Designing a minibinder against an ABM domain-containing protein

The target was an ABM domain-containing protein from Synechococcales, possibly a single domain of the full protein.

Target sequence: MTSFSSIMSFLTSVRTIVKEGEVEKYVEAVRAWEAPTDMNGYFAQTGERSFIFTGVFKNKESLVAARPQMIAHLDSVRDLLEEISADLGVTDPVSGPVLVEKLNWCT

Starting minibinder: MASLPEQLRIFPAREDRLFARLYRRMKRRFPGVSDRDIARAIDETLDRAVEFIRDDYDLSTPEGFRAFEEELAQHVEFEIRRLLQ

Predicted structure:
């Protein structure tokens, strides 16, 4: 069933943990990354070596079209990343339709 | 009723990781097929998986997830080969 996800904004989020001593390299790699042009994205530090990237697309099709570019970026930095768990590996990605938007500071 | 979305609800990161694993696999097997076509084939296969894929995999075990991934890969390959005709 694809009723709302084909017309709704779609969010992806990826958590990472960076190896000791590699934080500056990782942040620079993200800064230099040529991100998808149809994504609004944020990259935030959530702990000493932990990060979250969040990107929002106009629809799921735009996210799917951008997945190759995001996968290639992750592959380019995999050696900077620490394993999160045996089950997850080095990233913890999730995605889903945006059900609610609160855009208060852009008024 | 047990559906693919319902089975993946417990492990939301598993679906996105599965996409990435399938993508890397198909890039190796079909290097001449565009990134966009590979990504679309995977997305279409995952969207329709509940219609084609056995529903008796135990996704909580590595063995069950691997068997599920292998069946998905076969369907993705079929879709990609169809694009090449």

Every structure and binding outcome here is a prediction drawn from a modelled interface, not a measurement.

The first design changed E to R at position 15, in the binder's first helix. For binding to the target, this was predicted to be highly beneficial. The starting binder could not be placed on the target with any confidence, whereas this one settled into a defined position. The contacts did not explain why: the only target residue noted near R15 was K60, another positive charge, which should if anything repel it. The change was carried forward, and this became the best design so far.

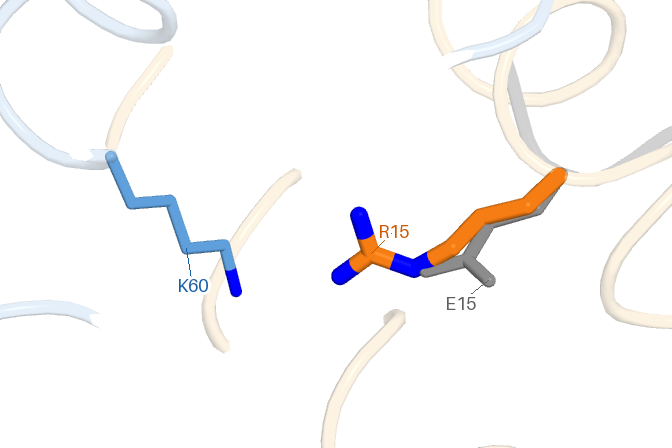
E to R at binder position 15 beside the target's K60, with the old side chain in gray, the new one in orange and target residues in blue. Here and below, any dashes link polar atoms that lie close in one sampled model; the text follows the consensus of the predictions, so the two can differ.

The next design changed Y to F at position 23, further along the first helix. Predicted affinity for this variant stayed about the same. Y23 had rested against the target's P68 and I71, and F23 did likewise. Both partners are nonpolar, so the ring presumably supplied the useful contact and the hydroxyl added little. The best design so far kept its tyrosine.

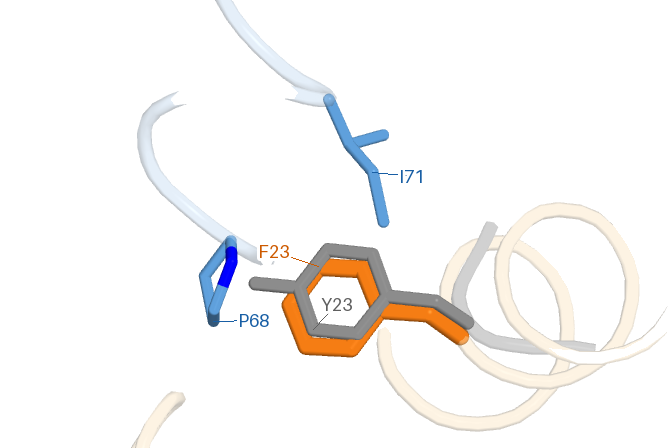
Y to F at binder position 23, with the target's P68 and I71.

With D changed to G at position 16, also in the first helix, the binder was modelled to bind far less tightly than the best design so far. D16 had formed a salt bridge with the target's R67, lain against P93 and V94, and hydrogen-bonded to both the side chain and the backbone of S95. It thus tied a target helix and a target strand to one point on the binder. Glycine has no side chain to do this and also tends to destabilize helices, and either effect could explain why the variant had no reliable placement. D16 stayed.

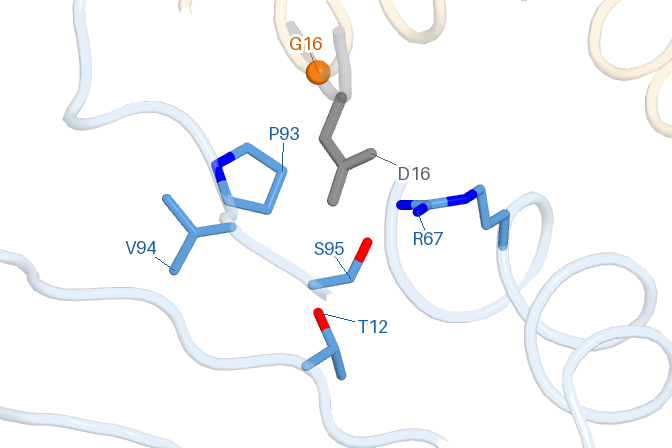
D to G at binder position 16, with the target's T12, R67, P93, V94 and S95.

For A to F at position 39, in the binder's second helix, the takeaway was that predicted binding deteriorated sharply. A39 had sat against the target's P68. With phenylalanine there, the binder took up a different pose, in which F39 made no consistent contact with the target. The likely reading is that the original fit left room for a methyl group but not an aromatic ring. The alanine was retained.

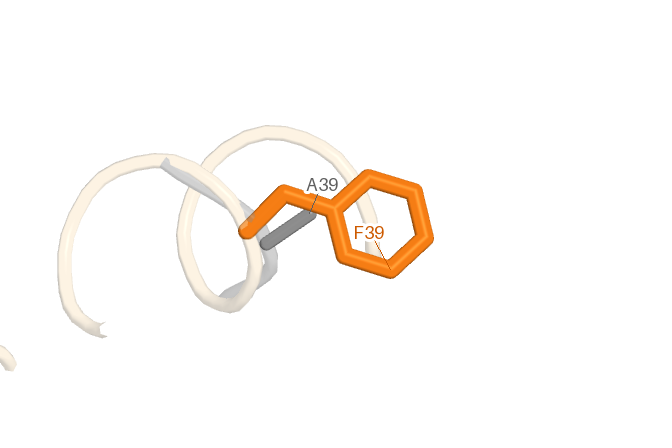
A to F at binder position 39, with the old binder laid onto the new pose and no target residue near enough to draw.

Another design combined changes in the first helix: P to A at position 12, A to R at position 13 and R to N at position 17. Together they were predicted to be beneficial for binding. Position 12 stayed clear of the target with either residue. A13 had only grazed the target's P93 and V94, while R13 reached its D92 and formed a salt bridge. R17 had hydrogen-bonded to the target backbone at A86 and D87; the shorter N17 bonded to the backbone at L88 and T91 instead, still nestling against L88 and P93. The binder's R14 also came to lie against the target's D87.

An arginine facing an aspartate, an amide facing exposed loop backbone and the removal of a proline from a helix are all plausible gains, but none could be credited individually. All three changes were carried forward in the new best design so far.

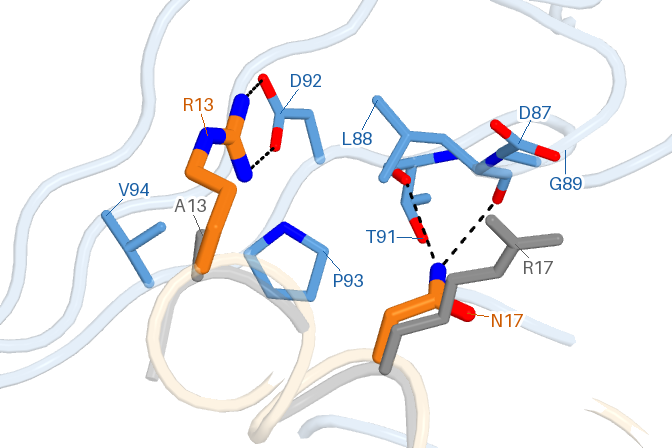
R to N at binder position 17 and A to R at position 13, with the target's D87, L88, G89, T91, D92, P93 and V94.

The following design changed R to D at position 66, in the binder's third helix. Predicted affinity was essentially unchanged. Neither side chain had a lasting contact with the target, which probably explains why even a charge reversal went unnoticed. The change was not kept.

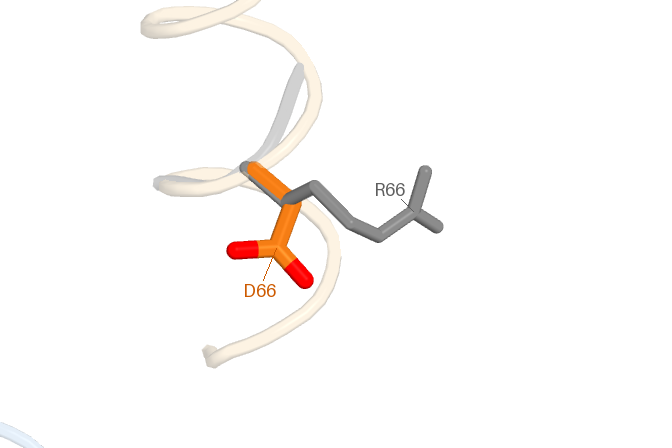
R to D at binder position 66, with no target residue near enough to draw.

A variant with M to N at position 1, R to A at position 28 and V to E at position 50 was computed to bind about as tightly as the best design so far. These residues lay at the binder's N terminus, in its first helix and in its second helix, respectively. None engaged the target consistently before or after, in keeping with the flat result, and none of the changes was adopted.

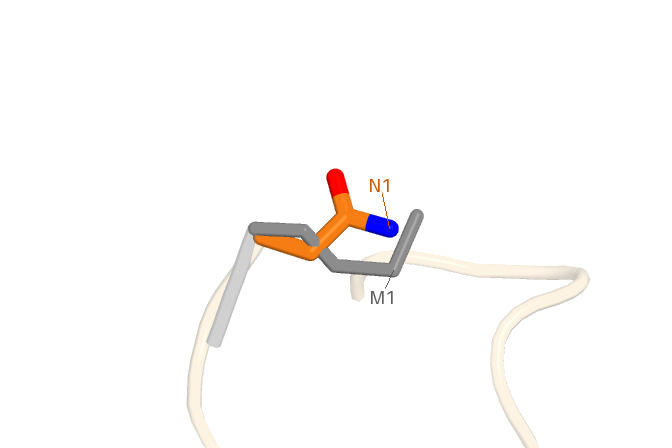
M to N at binder position 1, with no target residue near enough to draw.

When D was changed to E at position 16, predicted binding deteriorated. E16 kept the salt bridge to the target's R67, the contact with P93 and V94 and the hydrogen bond to the S95 side chain, but lost the bond to the S95 backbone. Elsewhere, the binder's N17 gained a hydrogen bond to the target's T91, and its R24 no longer lay against the target's D75. Since the charge was preserved, the extra methylene seems to have carried the carboxylate out of its best position. Aspartate was retained.

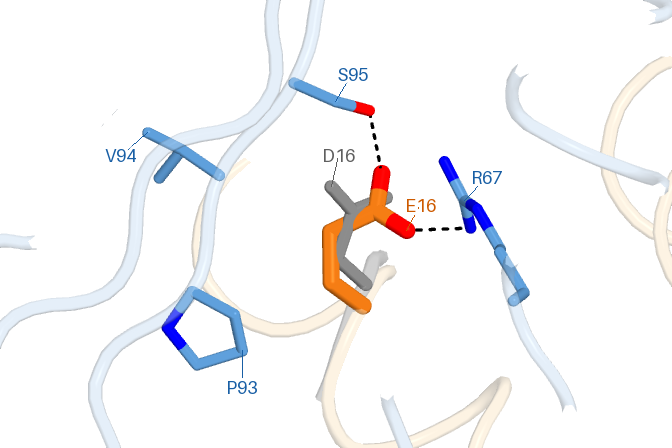
D to E at binder position 16, with the target's R67, P93, V94 and S95.

The next design changed R to N at position 13, F to N at position 19 and Y to L at position 23. For binding to the target, the combination was predicted to be harmful. N13 gave up the salt bridge with the target's D92 and merely brushed L88 and P93. F19, in the first helix, had lain against the target's R67 and I71, whereas the small, polar N19 hardly reached R67. L23 kept the contacts with P68 and I71. The binder's N17 and R24 shifted as in the previous design, and its A39 picked up the target's V64. The losses at positions 13 and 19 were the likelier causes, though this design could not separate them. The set was dropped.

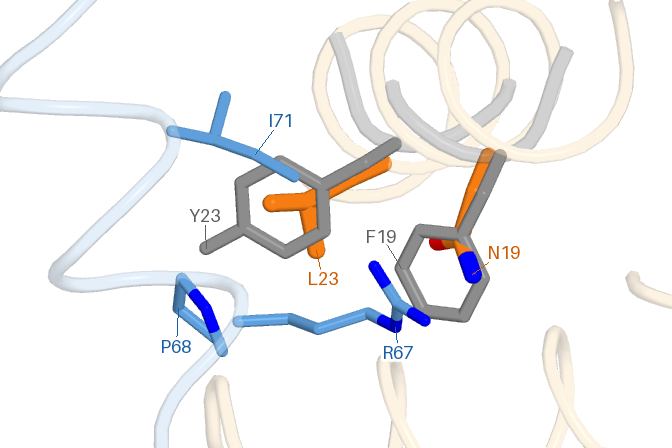
Y to L at binder position 23 and F to N at position 19, with the target's R67, P68 and I71.

Predicted affinity for the variant with R to N at position 24, in the first helix, stayed about level. R24 had lain against the target's D75 and formed a salt bridge with it, but was also close to the target's positively charged R78. N24 simply hydrogen-bonded to D75. Giving up an attraction and a repulsion together may have roughly cancelled out. The best design so far kept R24.

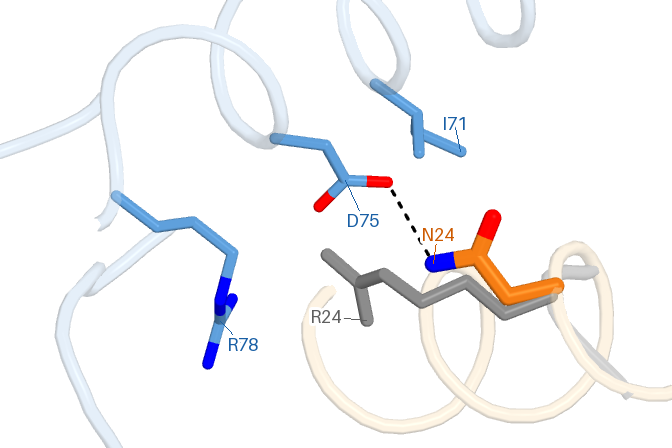
R to N at binder position 24, with the target's I71, D75 and R78.

A design with D to N at position 16, D to E at position 35 and D to S at position 47 was modelled to bind much less tightly than the best design so far. Beforehand, D16 had held the target's R67 and S95, while in the second helix D35 had touched the target's P68 and D47 had formed a salt bridge with its K60. The variant could not be placed reliably. Removing negative charges opposite both R67 and K60 was a plausible cause, but the blame could not be divided from this design alone. None of the changes was kept.

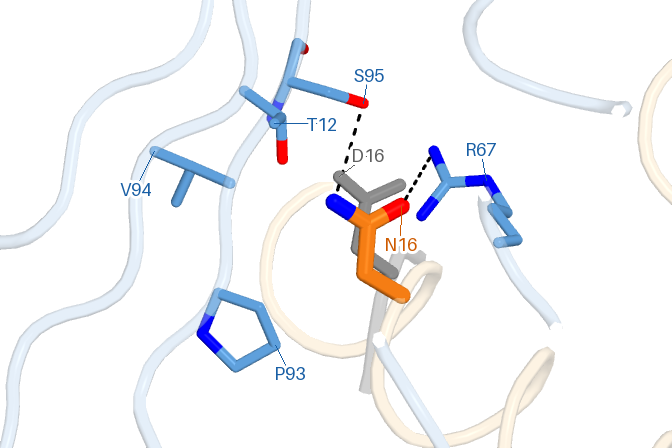
D to N at binder position 16, with the target's T12, R67, P93, V94 and S95.

For R to E at position 13, F to Y at position 19 and D to W at position 43, taken together, the takeaway was a steep fall in predicted binding. No dependable pose emerged, so there were no new contacts to inspect. In the old pose, E13 would face the target's D92 with a like charge, and Y19 would add a hydroxyl near its R67 and I71. D43, in the second helix, had formed a salt bridge with the target's K60 and touched V64, and tryptophan could not replace that charge. Any of these might have contributed, and the set was discarded.

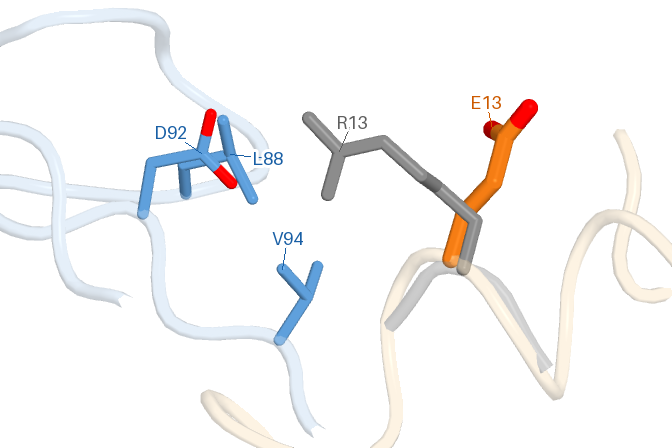
R to E at binder position 13, with the variant laid onto the earlier design's pose beside the target's L88, D92 and V94.

Changing D to N at position 16 on its own was predicted to be very harmful to binding. N16 still hydrogen-bonded to the target's R67 and S95 and touched P93, but the salt bridge, the bond to the S95 backbone and the V94 contact were gone. The binder's N17 again gained a bond to the target's T91, and its R24 again eased away from D75. Asparagine is nearly the same size and shape as aspartate, so the result pointed to the importance of the charged carboxylate. It also showed that this change alone could cause a large drop, without those at positions 35 and 47. D16 stayed.

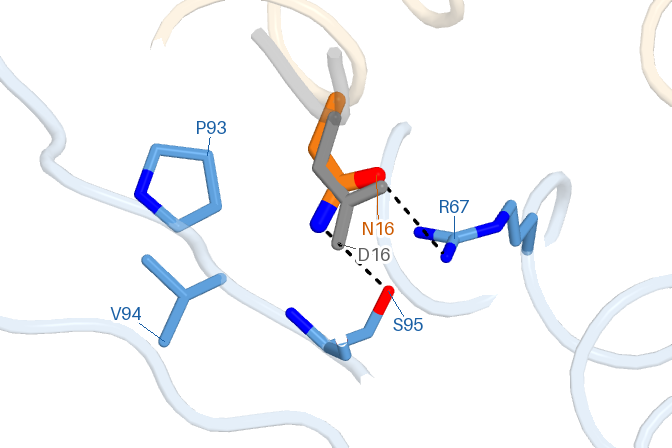
D to N at binder position 16, with the target's R67, P93, V94 and S95.

The next design changed F to L at position 19, and predicted affinity went down. F19 had spanned the target's R67 and I71, while L19 reached only R67. Being hydrophobic was apparently not enough; the ring's reach and broad face seemed to be needed to cover I71. This also made position 19 a credible contributor to the earlier loss involving asparagine there. The phenylalanine was retained.

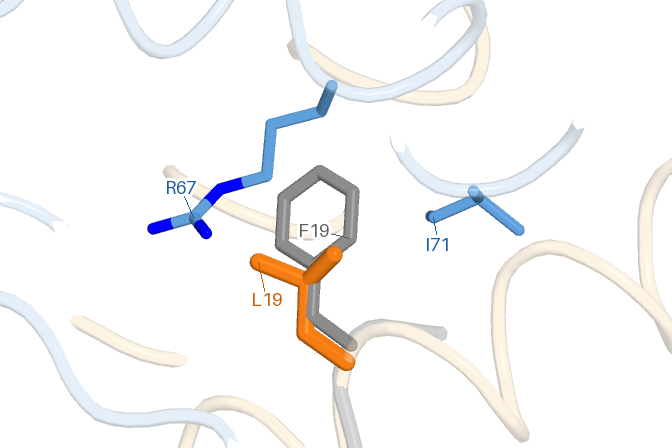
F to L at binder position 19, with the target's R67 and I71.

With D changed to W at position 43 and nothing else, the binder was computed to bind far less tightly than the best design so far. W43 spread across the target's F10, K60, V64 and R67, but the salt bridge with K60 was lost. The binder's D16 also pressed against R67, and its R15 was no longer close to K60. Broader contact and the relief of a like-charge pairing did not compensate, suggesting that this basic patch preferred a small acid to a bulky ring. The change was not adopted.

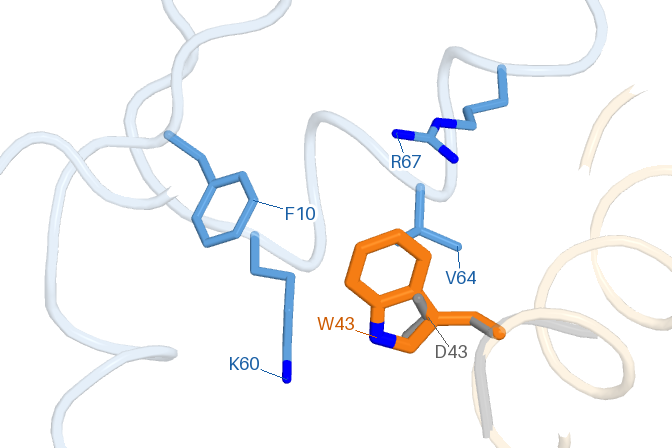
D to W at binder position 43, with the target's F10, K60, V64 and R67.

When D was changed to M at position 16, predicted binding deteriorated severely. The variant had no trustworthy placement on the target. Methionine can neither pair with the charge of the target's R67 nor reproduce aspartate's hydrogen bonds to S95. As it suits helices well, the result suggested that the missing polar contacts were enough to explain the earlier loss with glycine too. D16 was kept.

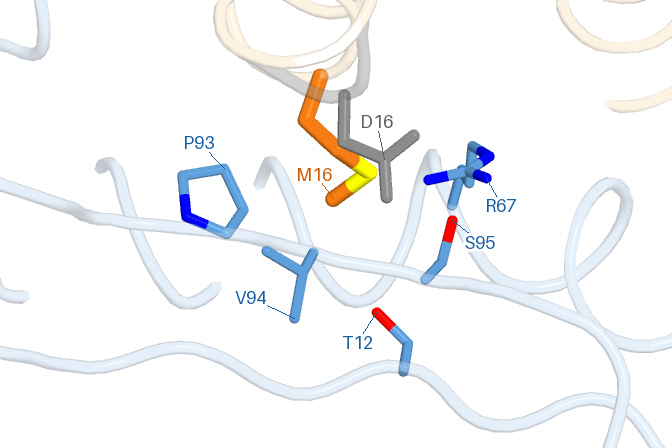
D to M at binder position 16, with the target's T12, R67, P93, V94 and S95.

The best design overall therefore carried P to A at position 12, A to R at position 13, E to R at position 15 and R to N at position 17. It had a confidently modelled interface and was predicted to bind far better than the starting binder.

Final minibinder: MASLPEQLRIFARRRDNLFARLYRRMKRRFPGVSDRDIARAIDETLDRAVEFIRDDYDLSTPEGFRAFEEELAQHVEFEIRRLLQ

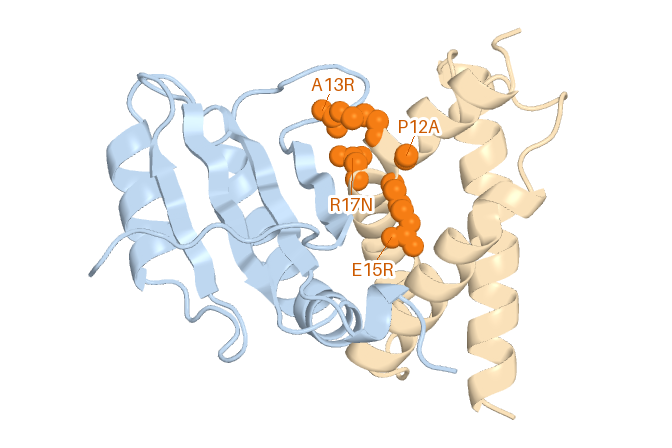
The whole final complex, with the target in pale blue, the binder in pale orange and the side chains that differ from the start as orange spheres.

For this target, the predictions favored an interface built on the binder's first helix and supported by its second. The clearest requirement was aspartate at position 16, linking the target's R67 and S95; a longer acid did worse, and the neutral replacements far worse. Beside it, they favored R13 opposite the target's D92 and N17 against the loop at L88 and T91, although these were only introduced together, along with A12. Arginine at position 15 was strongly preferred to glutamate, for reasons the contacts did not reveal.

Along the target helix bearing R67, P68 and I71, the predictions favored phenylalanine at binder position 19, either tyrosine or phenylalanine at position 23 and a small residue at position 39. Opposite the target's K60 they favored aspartate at position 43, with D47 forming a similar salt bridge that was never tested alone. Position 24 accepted arginine or asparagine, and the changes away from the interface made little difference. The things to avoid were neutralizing or lengthening D16, shrinking F19, and putting bulky aromatics at positions 39 or 43.